Biochemist: The target is a HEAT repeat domain-containing protein from a marine sediment metagenome, possibly just one domain of it: MAENKDVEGLIGVLIHNKNKHIVKRAIFALGEIKDKKAVEPLIEVGLKSGLITIRSAAIRALGDIGSNEAVKPLTMLMNDEKEKLNVREEISEVLGKIASEEVVTSLIAALG

The starting binder is this nanobody: EVQLVESGGGLVQAGGSLRLSCVASGISVSNAVMAWYRQPPGNERDWVATIVGSYRQYADSVKGRFTVSRDNAKNTLYLQMNSLEPEDTATYYCWDHKYDIWGQGTLVTVSS

Predicted starting complex, target first:
């Protein structure tokens, strides 16, 4: 199980490291950890990156985390005609994943 | 066209407090990825604190003593520095991630 310093360290890499390969690895790790602390950094740094590989990694990580905070930014990017088709299709899958997890969570809360 | 202007530095006794300001122009601080760094005399520039939306992160050496915040109406980033130690003596810089832009710096001197 990841500690808070592990998540904060990875967010630091995302924001401050200049090596795109190291940044991409940090993004994948943040997605695996699923700590919502990473959501705003992933949106503001990852989704807004000029590098398609970083944007795609951030999209996947946000889907893995599953936070509703990501829905609006992802929807805006999905509807951006300047964004590549395969990236927009990936966003559609991720939005579906987030929506499905929200429905399950609501059902569990209602039954509990 | 993005500019960052730091102010609020000065001479303070150990145990004292200062609040640094970073007035931004050309960007809005409300959703910006920004940070404070410091450069002690004769040393490299060190990371101090980062702010992304509601996410805040601090270097271990300043945790519990320093607080980063922003005032969206004044388009200003703050660094509140409490319980200052001589080791905090440095020129403090405001940094914006998107444009990789630094302010001019403001000197903080903490006397014994």
């Amino acid at each position: 199980m990841a500690e808070n310093k592990d998540v904060e360290g990875l967010i630091g890499v995302l924001i401050h490291n200049k090596n795109k390969h190291i940044v991409k690895r940090a993004i994948f790790a943040l997605g695996e950890i699923k700590d919502k602390k990473a959501v705003e950094p992933l949106i503001e740094v990852g989704l807004k990156s000029g590098l398609i590989t970083i944007r795609s990694a951030a999209i996947r990580a946000l889907g893995d985390i599953g936070s509703n905070e990501a829905v609006k930014p992802l929807t805006m990017l999905m509807n951006d005609e300047k964004e590549k088709l395969n990236v927009r299709e990936e966003i559609s899958e991720v939005l579906g994943k987030i929506a499905s997890e929200e429905v399950v969570t609501s059902l569990i809360a209602a039954l509990g | 066209e993005v500019q960052l202007v730091e102010s609020g530095g000065g001479l303070v006794q150990a145990g004292g407090s200062l609040r640094l300001s970073c007035v931004a122009s050309g960007i809005s601080v409300s959703n910006a990825v920004m940070a404070w760094y410091r450069q002690p005399p004769g040393n490299e520039r060190d990371w101090v604190a980062t702010i992304v939306g509601s996410y805040r992160q601090y270097a271990d050496s300043v945790k519990g003593r320093f607080t980063v915040s922003r005032d969206n109406a004044k388009n200003t980033l703050y660094l509140q520095m409490n319980s200052l130690e001589p080791e905090d003596t440095a020129t403090y810089y405001c940094w914006d991630h998107k444009y990789d832009i630094w302010g001019q710096g403001t000197l903080v001197t903490v006397s014994s």

Where do they meet?

Structural biologist: On a mostly helical face of the target. Ile11, Ile15, Pro41 and Val45 offer nonpolar surface, surrounded by acidic Glu8, Glu40 and Glu44 and by His16, Lys18, Lys37, Lys48 and Ser49. The nanobody engages it through its CDRs and some framework, with numbering sequential along each chain. All structures and outcomes here are computed, not measured.

Biochemist: What happens with V52P and D100E in the binder?

Structural biologist: The pair is predicted to be strongly deleterious. In CDR2, Val52 rests against the target's Pro41 and Glu44, while CDR3's Asp100 forms a salt bridge with its Lys18. The variant has no reliable placement, and either edit could be responsible.

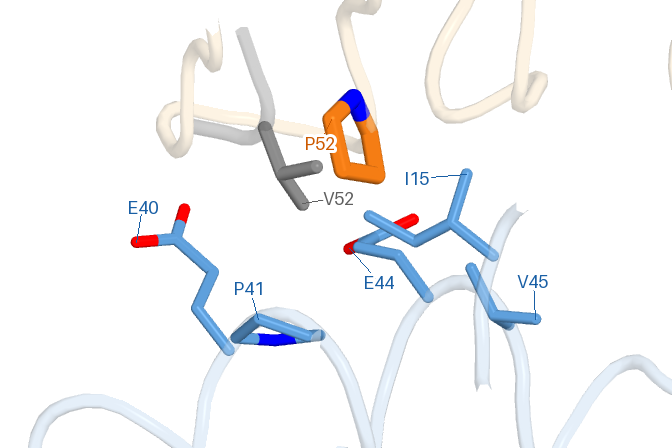
V52P near the target's Pro41 and Glu44, with the old side chain gray, the new one orange and target residues blue. Only one of the repeated predictions is pictured each time, with dashes for its possible hydrogen bonds; a bond that most other predictions lack is treated as absent in the text.

Biochemist: And G53A?

Structural biologist: That is predicted to be neutral. Gly53 in CDR2 only grazes the target's Glu40. Alanine makes fuller contact, but a methyl group apparently offers an acidic neighbor little. The starting design remains the current lead.

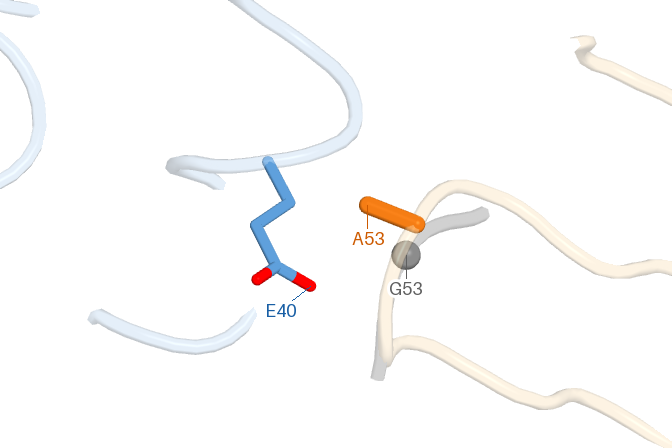
G53A beside the target's Glu40.

Biochemist: What about V52K with Y55N?

Structural biologist: The prediction is strongly deleterious, with no dependable binding mode. Tyr55 in CDR2 lies against the target's Ile11, Lys37 and Pro41, and its backbone hydrogen-bonds to Glu40. Asparagine removes that broad ring while lysine puts a charge in Val52's nonpolar place; either could hurt.

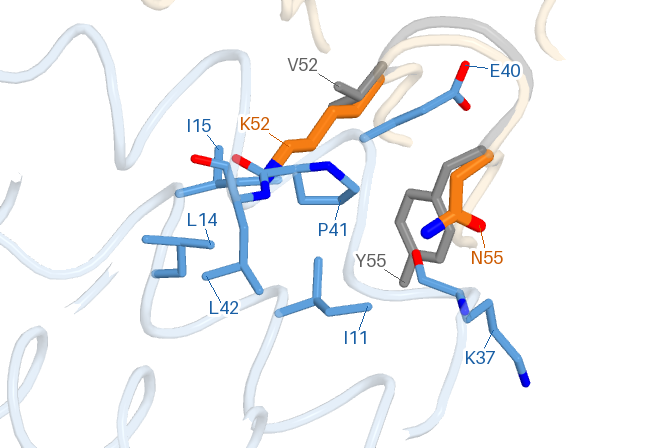
V52K and Y55N, laid onto the earlier design's pose, near the target's Ile11, Ile15 and Pro41.

Biochemist: How does G53K fare?

Structural biologist: It is predicted to be beneficial and becomes the current lead. Where glycine offered almost nothing, lysine lies along the target's Glu44 and forms a salt bridge with it. Since alanine made no difference, reach and positive charge probably explain the gain.

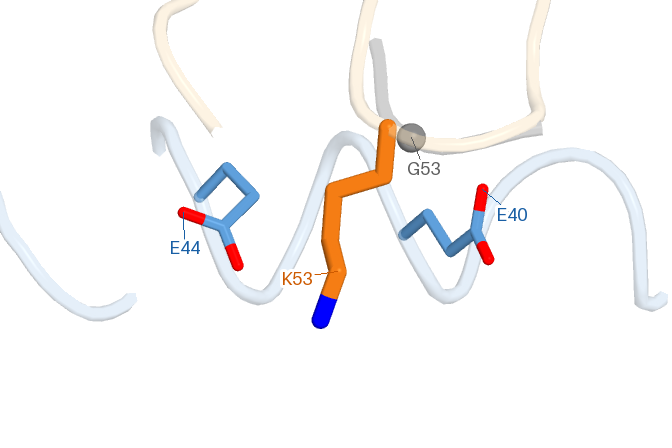
G53K with the target's Glu40 and Glu44.

Biochemist: And adding S54R and Y55K to that?

Structural biologist: Together they are predicted to be highly deleterious, and the complex becomes uncertain. Ser54 in CDR2 hydrogen-bonds to the target's Glu40 through both backbone and side chain. Its hydroxyl and Tyr55's ring disappear together, and extra positive charge apparently cannot compensate.

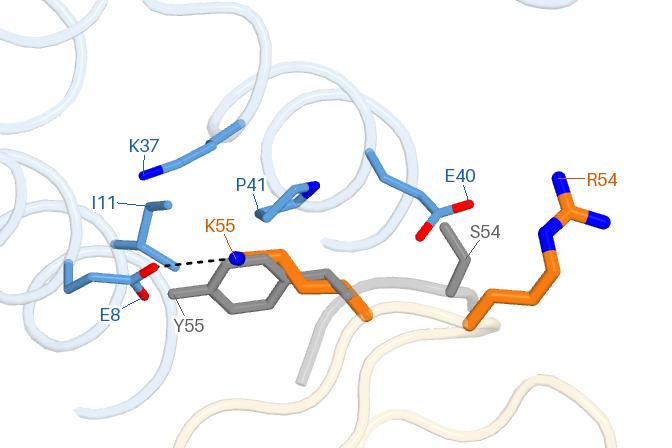
S54R and Y55K near the target's Glu8, Lys37 and Glu40.

Biochemist: What does Y55R do alone?

Structural biologist: It is predicted to be strongly deleterious. Arginine keeps the contacts with the target's Glu40 and Pro41, and adds a salt bridge to Glu8 and a hydrogen bond to Lys37's backbone. But it no longer nestles against Ile11 and Lys37, and the binder's Val33 leaves the target's Glu44. The ring's fit seems worth more than the new polar bonds.

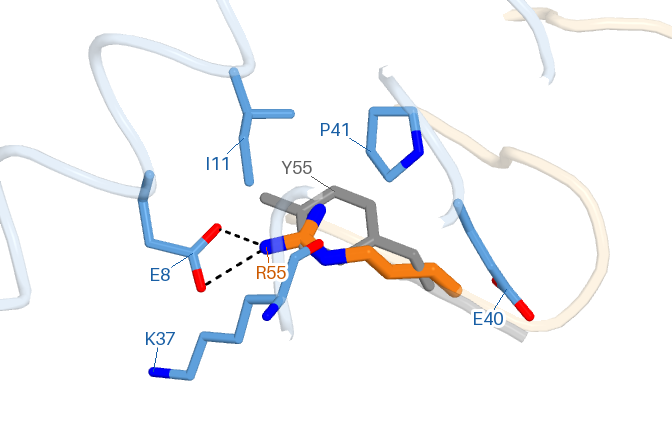
Y55R among the target's Glu8, Ile11, Lys37 and Pro41.

Biochemist: And S54T?

Structural biologist: Neutral, by prediction, so the current lead keeps serine. Threonine preserves the hydrogen bonding to the target's Glu40 and adds some close contact, suggesting that either small hydroxyl side chain serves.

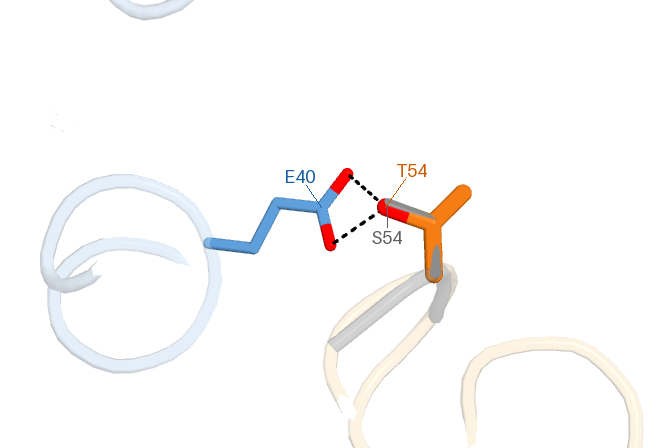
S54T beside the target's Glu40.

Biochemist: What about K53R with Q57I?

Structural biologist: This variant is predicted to be severely deleterious. Arg53 retains the salt bridge to the target's Glu44 and also touches Glu40, while the binder's Val52 gains contact with the target's Pro41. Ile57 in CDR2 still touches the target's Glu8 but cannot make glutamine's hydrogen bond to its backbone. That loss is a plausible cause, though it is not isolated.

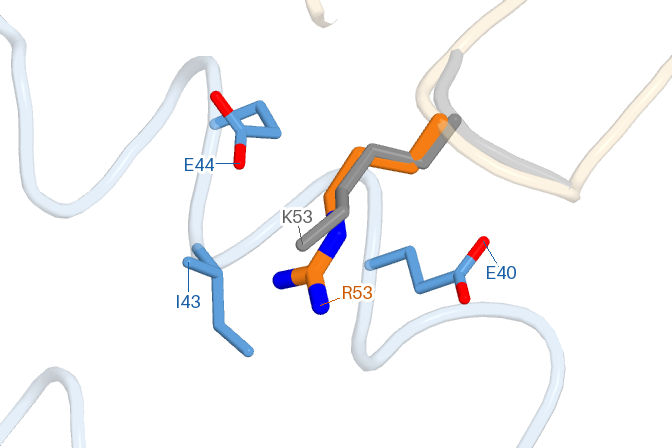
K53R near the target's Glu40, Ile43 and Glu44.

Biochemist: And V52P by itself?

Structural biologist: The predicted effect is strongly deleterious. Val52 touches the target's Glu44 in the current lead, whereas proline yields no trustworthy complex. Proline restricts the backbone and lacks an amide hydrogen, so it may distort CDR2. This edit could suffice to explain the earlier result with D100E.

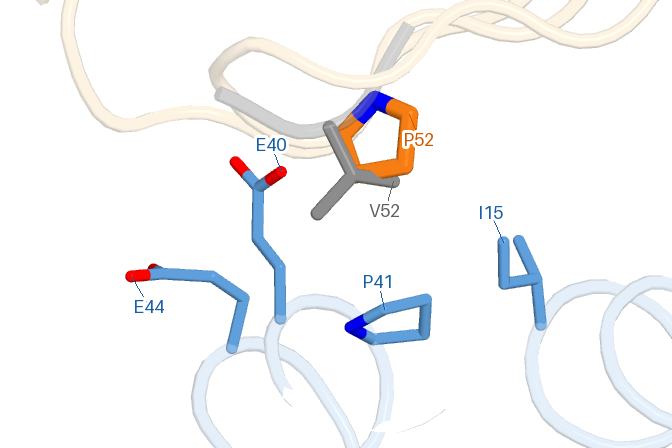
V52P near the target's Ile15, Pro41 and Glu44.

Biochemist: What comes of S30K, V33A and H97W?

Structural biologist: The trio is predicted to be beneficial, and all three enter the current lead. In CDR3, His97 touches the target's Ile15 and Val45 and hydrogen-bonds to Ile15's backbone. Tryptophan gives up that bond but extends its coverage to Lys48 and Ser49.

In CDR1, position 30 makes no lasting contact either way, and Ala33 merely brushes the target's Val45, where valine met both Glu44 and Val45. The binder's Lys53 now leans on the target's Glu40, without its Glu44 salt bridge. The larger ring is an appealing explanation, but the credit cannot be divided.

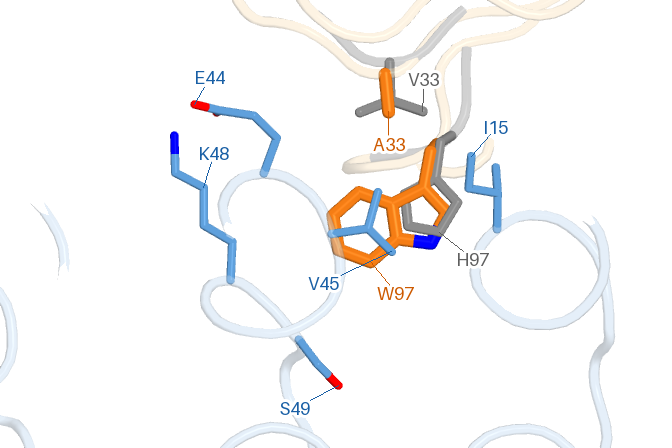
H97W and V33A near the target's Ile15, Val45, Lys48 and Ser49.

Biochemist: And N31T?

Structural biologist: It is predicted to be neutral and is not kept. Asn31 in CDR1 skims the target's Glu44, and threonine skims Glu44 and Lys48, probably too lightly to matter.

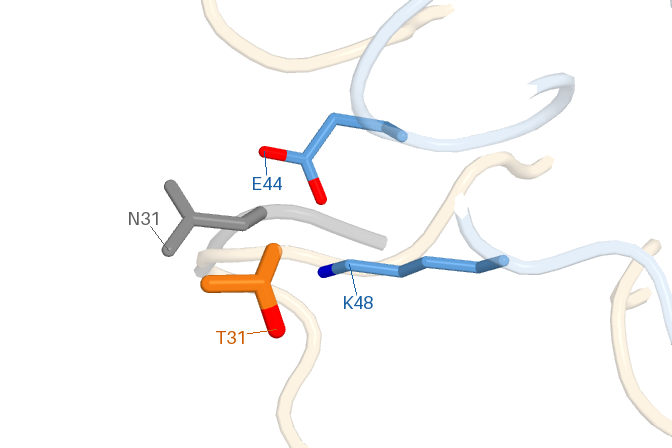
N31T near the target's Glu44 and Lys48.

Biochemist: How about S54Y with W95H?

Structural biologist: They are predicted to be strongly deleterious, leaving the nanobody's position unresolved. Tyrosine may be too bulky for Ser54's place beside the target's Glu40. Histidine also shrinks CDR3's Trp95, which covers the target's Ile15 and His16.

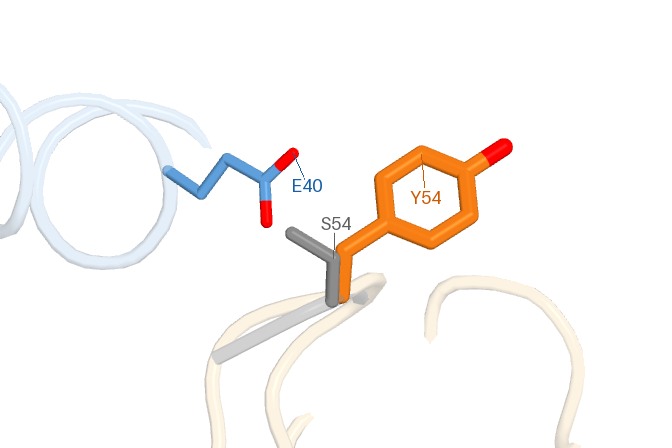
S54Y beside the target's Glu40.

Biochemist: And V29I with K53R?

Structural biologist: This pair is predicted to be beneficial and gives a new current lead. Position 29 in CDR1 has no stable target contact before or after. Arg53 keeps lysine's contact with the target's Glu40 and restores the salt bridge to Glu44, so its broad charged tip seems to suit these acids. An indirect effect of Ile29 remains possible. The result also points toward Q57I as the earlier problem, although the background differs.

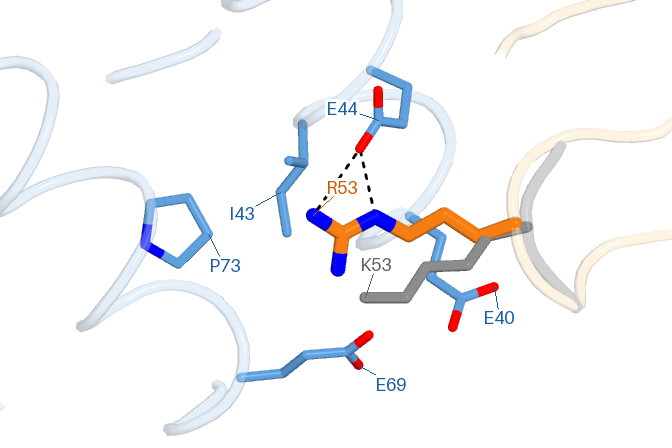
K53R with the target's Glu40, Ile43 and Glu44.

Biochemist: What do Y55W and W97Y do?

Structural biologist: Prediction makes them highly deleterious, with no convincing docked arrangement. Both stay aromatic, but tryptophan might crowd the target's Ile11, Lys37 and Pro41, and tyrosine might cover less of the stretch from Ile15 to Ser49 that Trp97 touches. Neither effect is isolated.

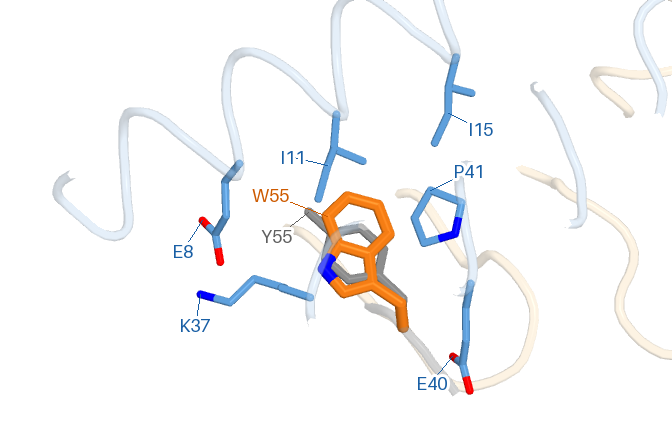
Y55W, laid onto the earlier design's pose, near the target's Ile11, Lys37 and Pro41.

Biochemist: And Y55K alone?

Structural biologist: It is predicted to be strongly deleterious, and no reliable complex emerges. As with arginine, a flexible cation seems a poor substitute for a flat ring against the target's Ile11 and Pro41, especially beside its positive Lys37.

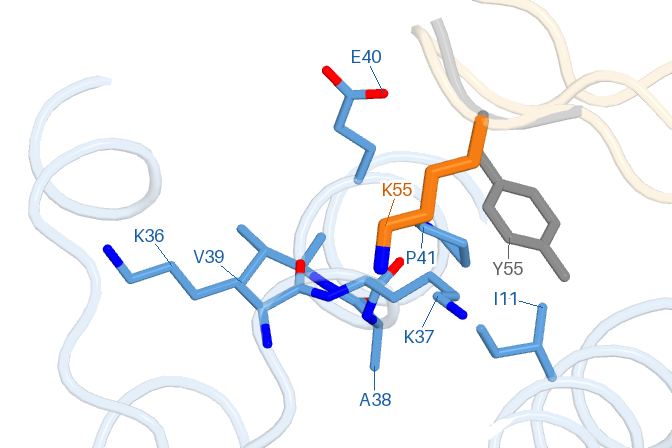
Y55K, laid onto the earlier design's pose, near the target's Ile11, Lys37 and Pro41.

Biochemist: What about V52L with W97F?

Structural biologist: The combination is predicted to be severely deleterious. Leu52 trades valine's contact with the target's Glu44 for Ile15, Glu40 and Pro41. Phe97 keeps the target's Ile15 and Val45 but misses Lys48 and Ser49.

Other contacts shift too. The binder's Trp47 gains a hydrogen bond to the target's His16, and Arg53 a backbone bond to its Glu40. However, Arg53 no longer lies along the target's Glu44, and Trp95 leaves its Ile15. The rearranged interface seems to fit less well overall.

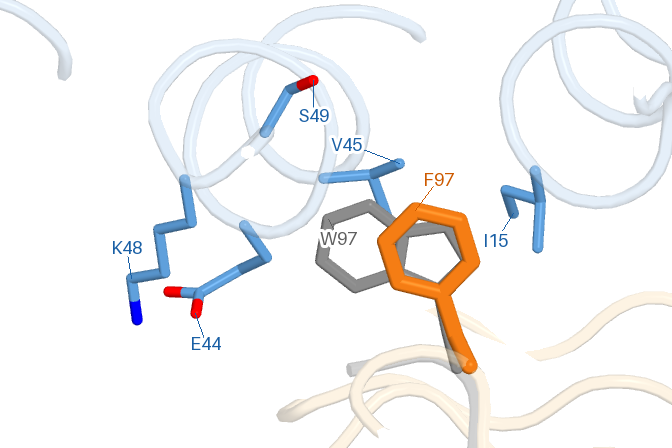
W97F near the target's Ile15, Val45, Lys48 and Ser49.

Biochemist: And W95Y?

Structural biologist: That is predicted to be deleterious, though less drastically. Tyrosine hydrogen-bonds to the target's Lys18 but gives up tryptophan's contacts with Ile15 and His16. Broad coverage apparently matters more here than an added polar bond.

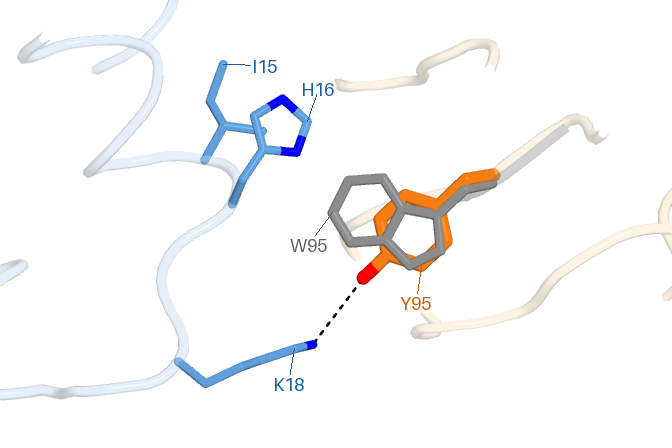
W95Y near the target's Ile15, His16 and Lys18.

Biochemist: How do T50L, R53Y and D100E fare?

Structural biologist: They are predicted to be strongly deleterious, and the docking is uncertain. Leucine cannot make the hydrogen bond from CDR2's Thr50 to the target's His16. Tyrosine lacks Arg53's charge for the target's Glu44, and glutamate lengthens Asp100's reach toward its Lys18. Any of these could contribute.

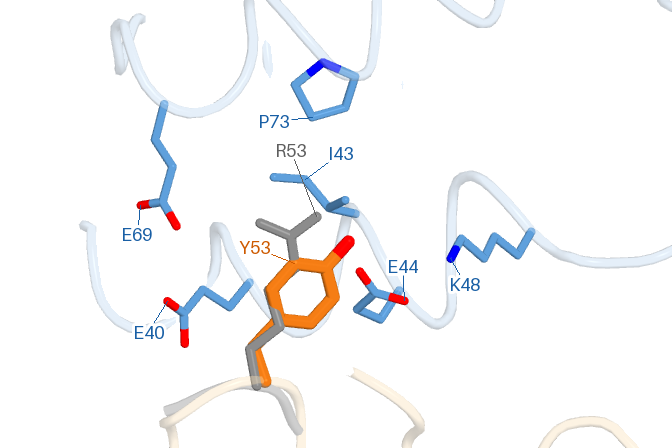
R53Y, laid onto the earlier design's pose, near the target's Glu40 and Glu44.

Biochemist: And R53Y, S54A and Y55N?

Structural biologist: This set is predicted to be highly deleterious, with no credible placement. It strips CDR2 of the charge facing the target's Glu44, the hydroxyl facing Glu40 and the ring over Ile11 and Pro41, so their separate costs are unknown.

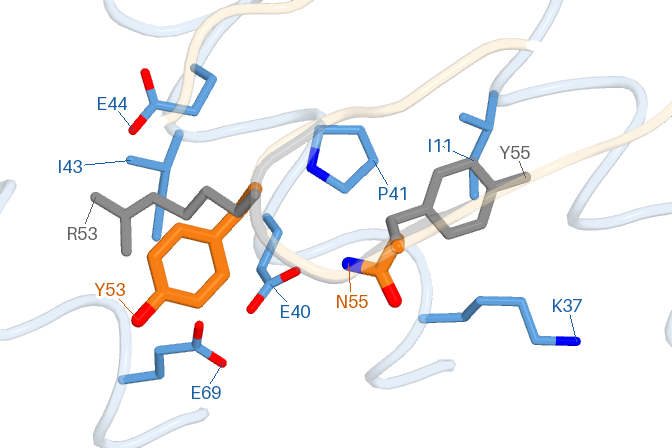
R53Y and Y55N, laid onto the earlier design's pose, near the target's Ile11, Glu40, Pro41 and Glu44.

Biochemist: Which design comes out best overall?

Structural biologist: The one carrying V29I, S30K, V33A, G53R and H97W. It is predicted to be far better than the start, with a confidently modelled interface: EVQLVESGGGLVQAGGSLRLSCVASGISIKNAAMAWYRQPPGNERDWVATIVRSYRQYADSVKGRFTVSRDNAKNTLYLQMNSLEPEDTATYYCWDWKYDIWGQGTLVTVSS

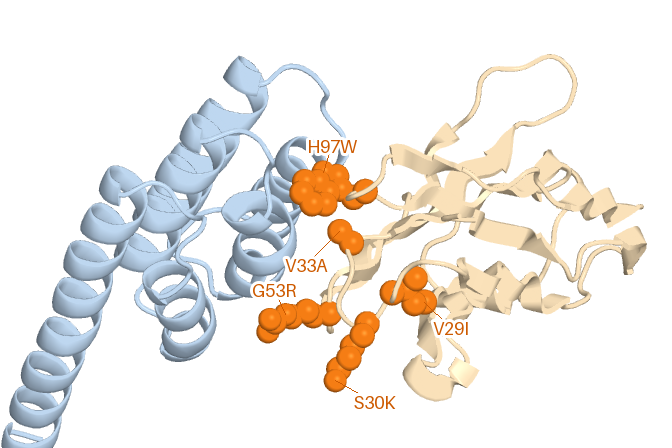
The final complex, with the target pale blue, the binder pale orange and side chains that differ from the start as orange spheres.

Biochemist: So what does this target want from a binder?

Structural biologist: The predictions favor large rings over its nonpolar surface: Tyr55 against the target's Ile11, Lys37 and Pro41, Trp95 against its Ile15 and His16, and probably Trp97 across its Ile15, Val45, Lys48 and Ser49. Beside its acids, they favor a long cation at binder position 53 for Glu44, serine or threonine at 54 for Glu40, and valine retained at 52.

The best design also keeps hydrogen bonds from the binder's Tyr37 and Thr50 to the target's His16 and from Gln57 to Glu8's backbone, plus the salt bridge from Asp100 to Lys18, though none is tested alone. The predictions argue against proline at 52, a cation in place of Tyr55, and giving up ring contact at 55 or 95 for new polar bonds.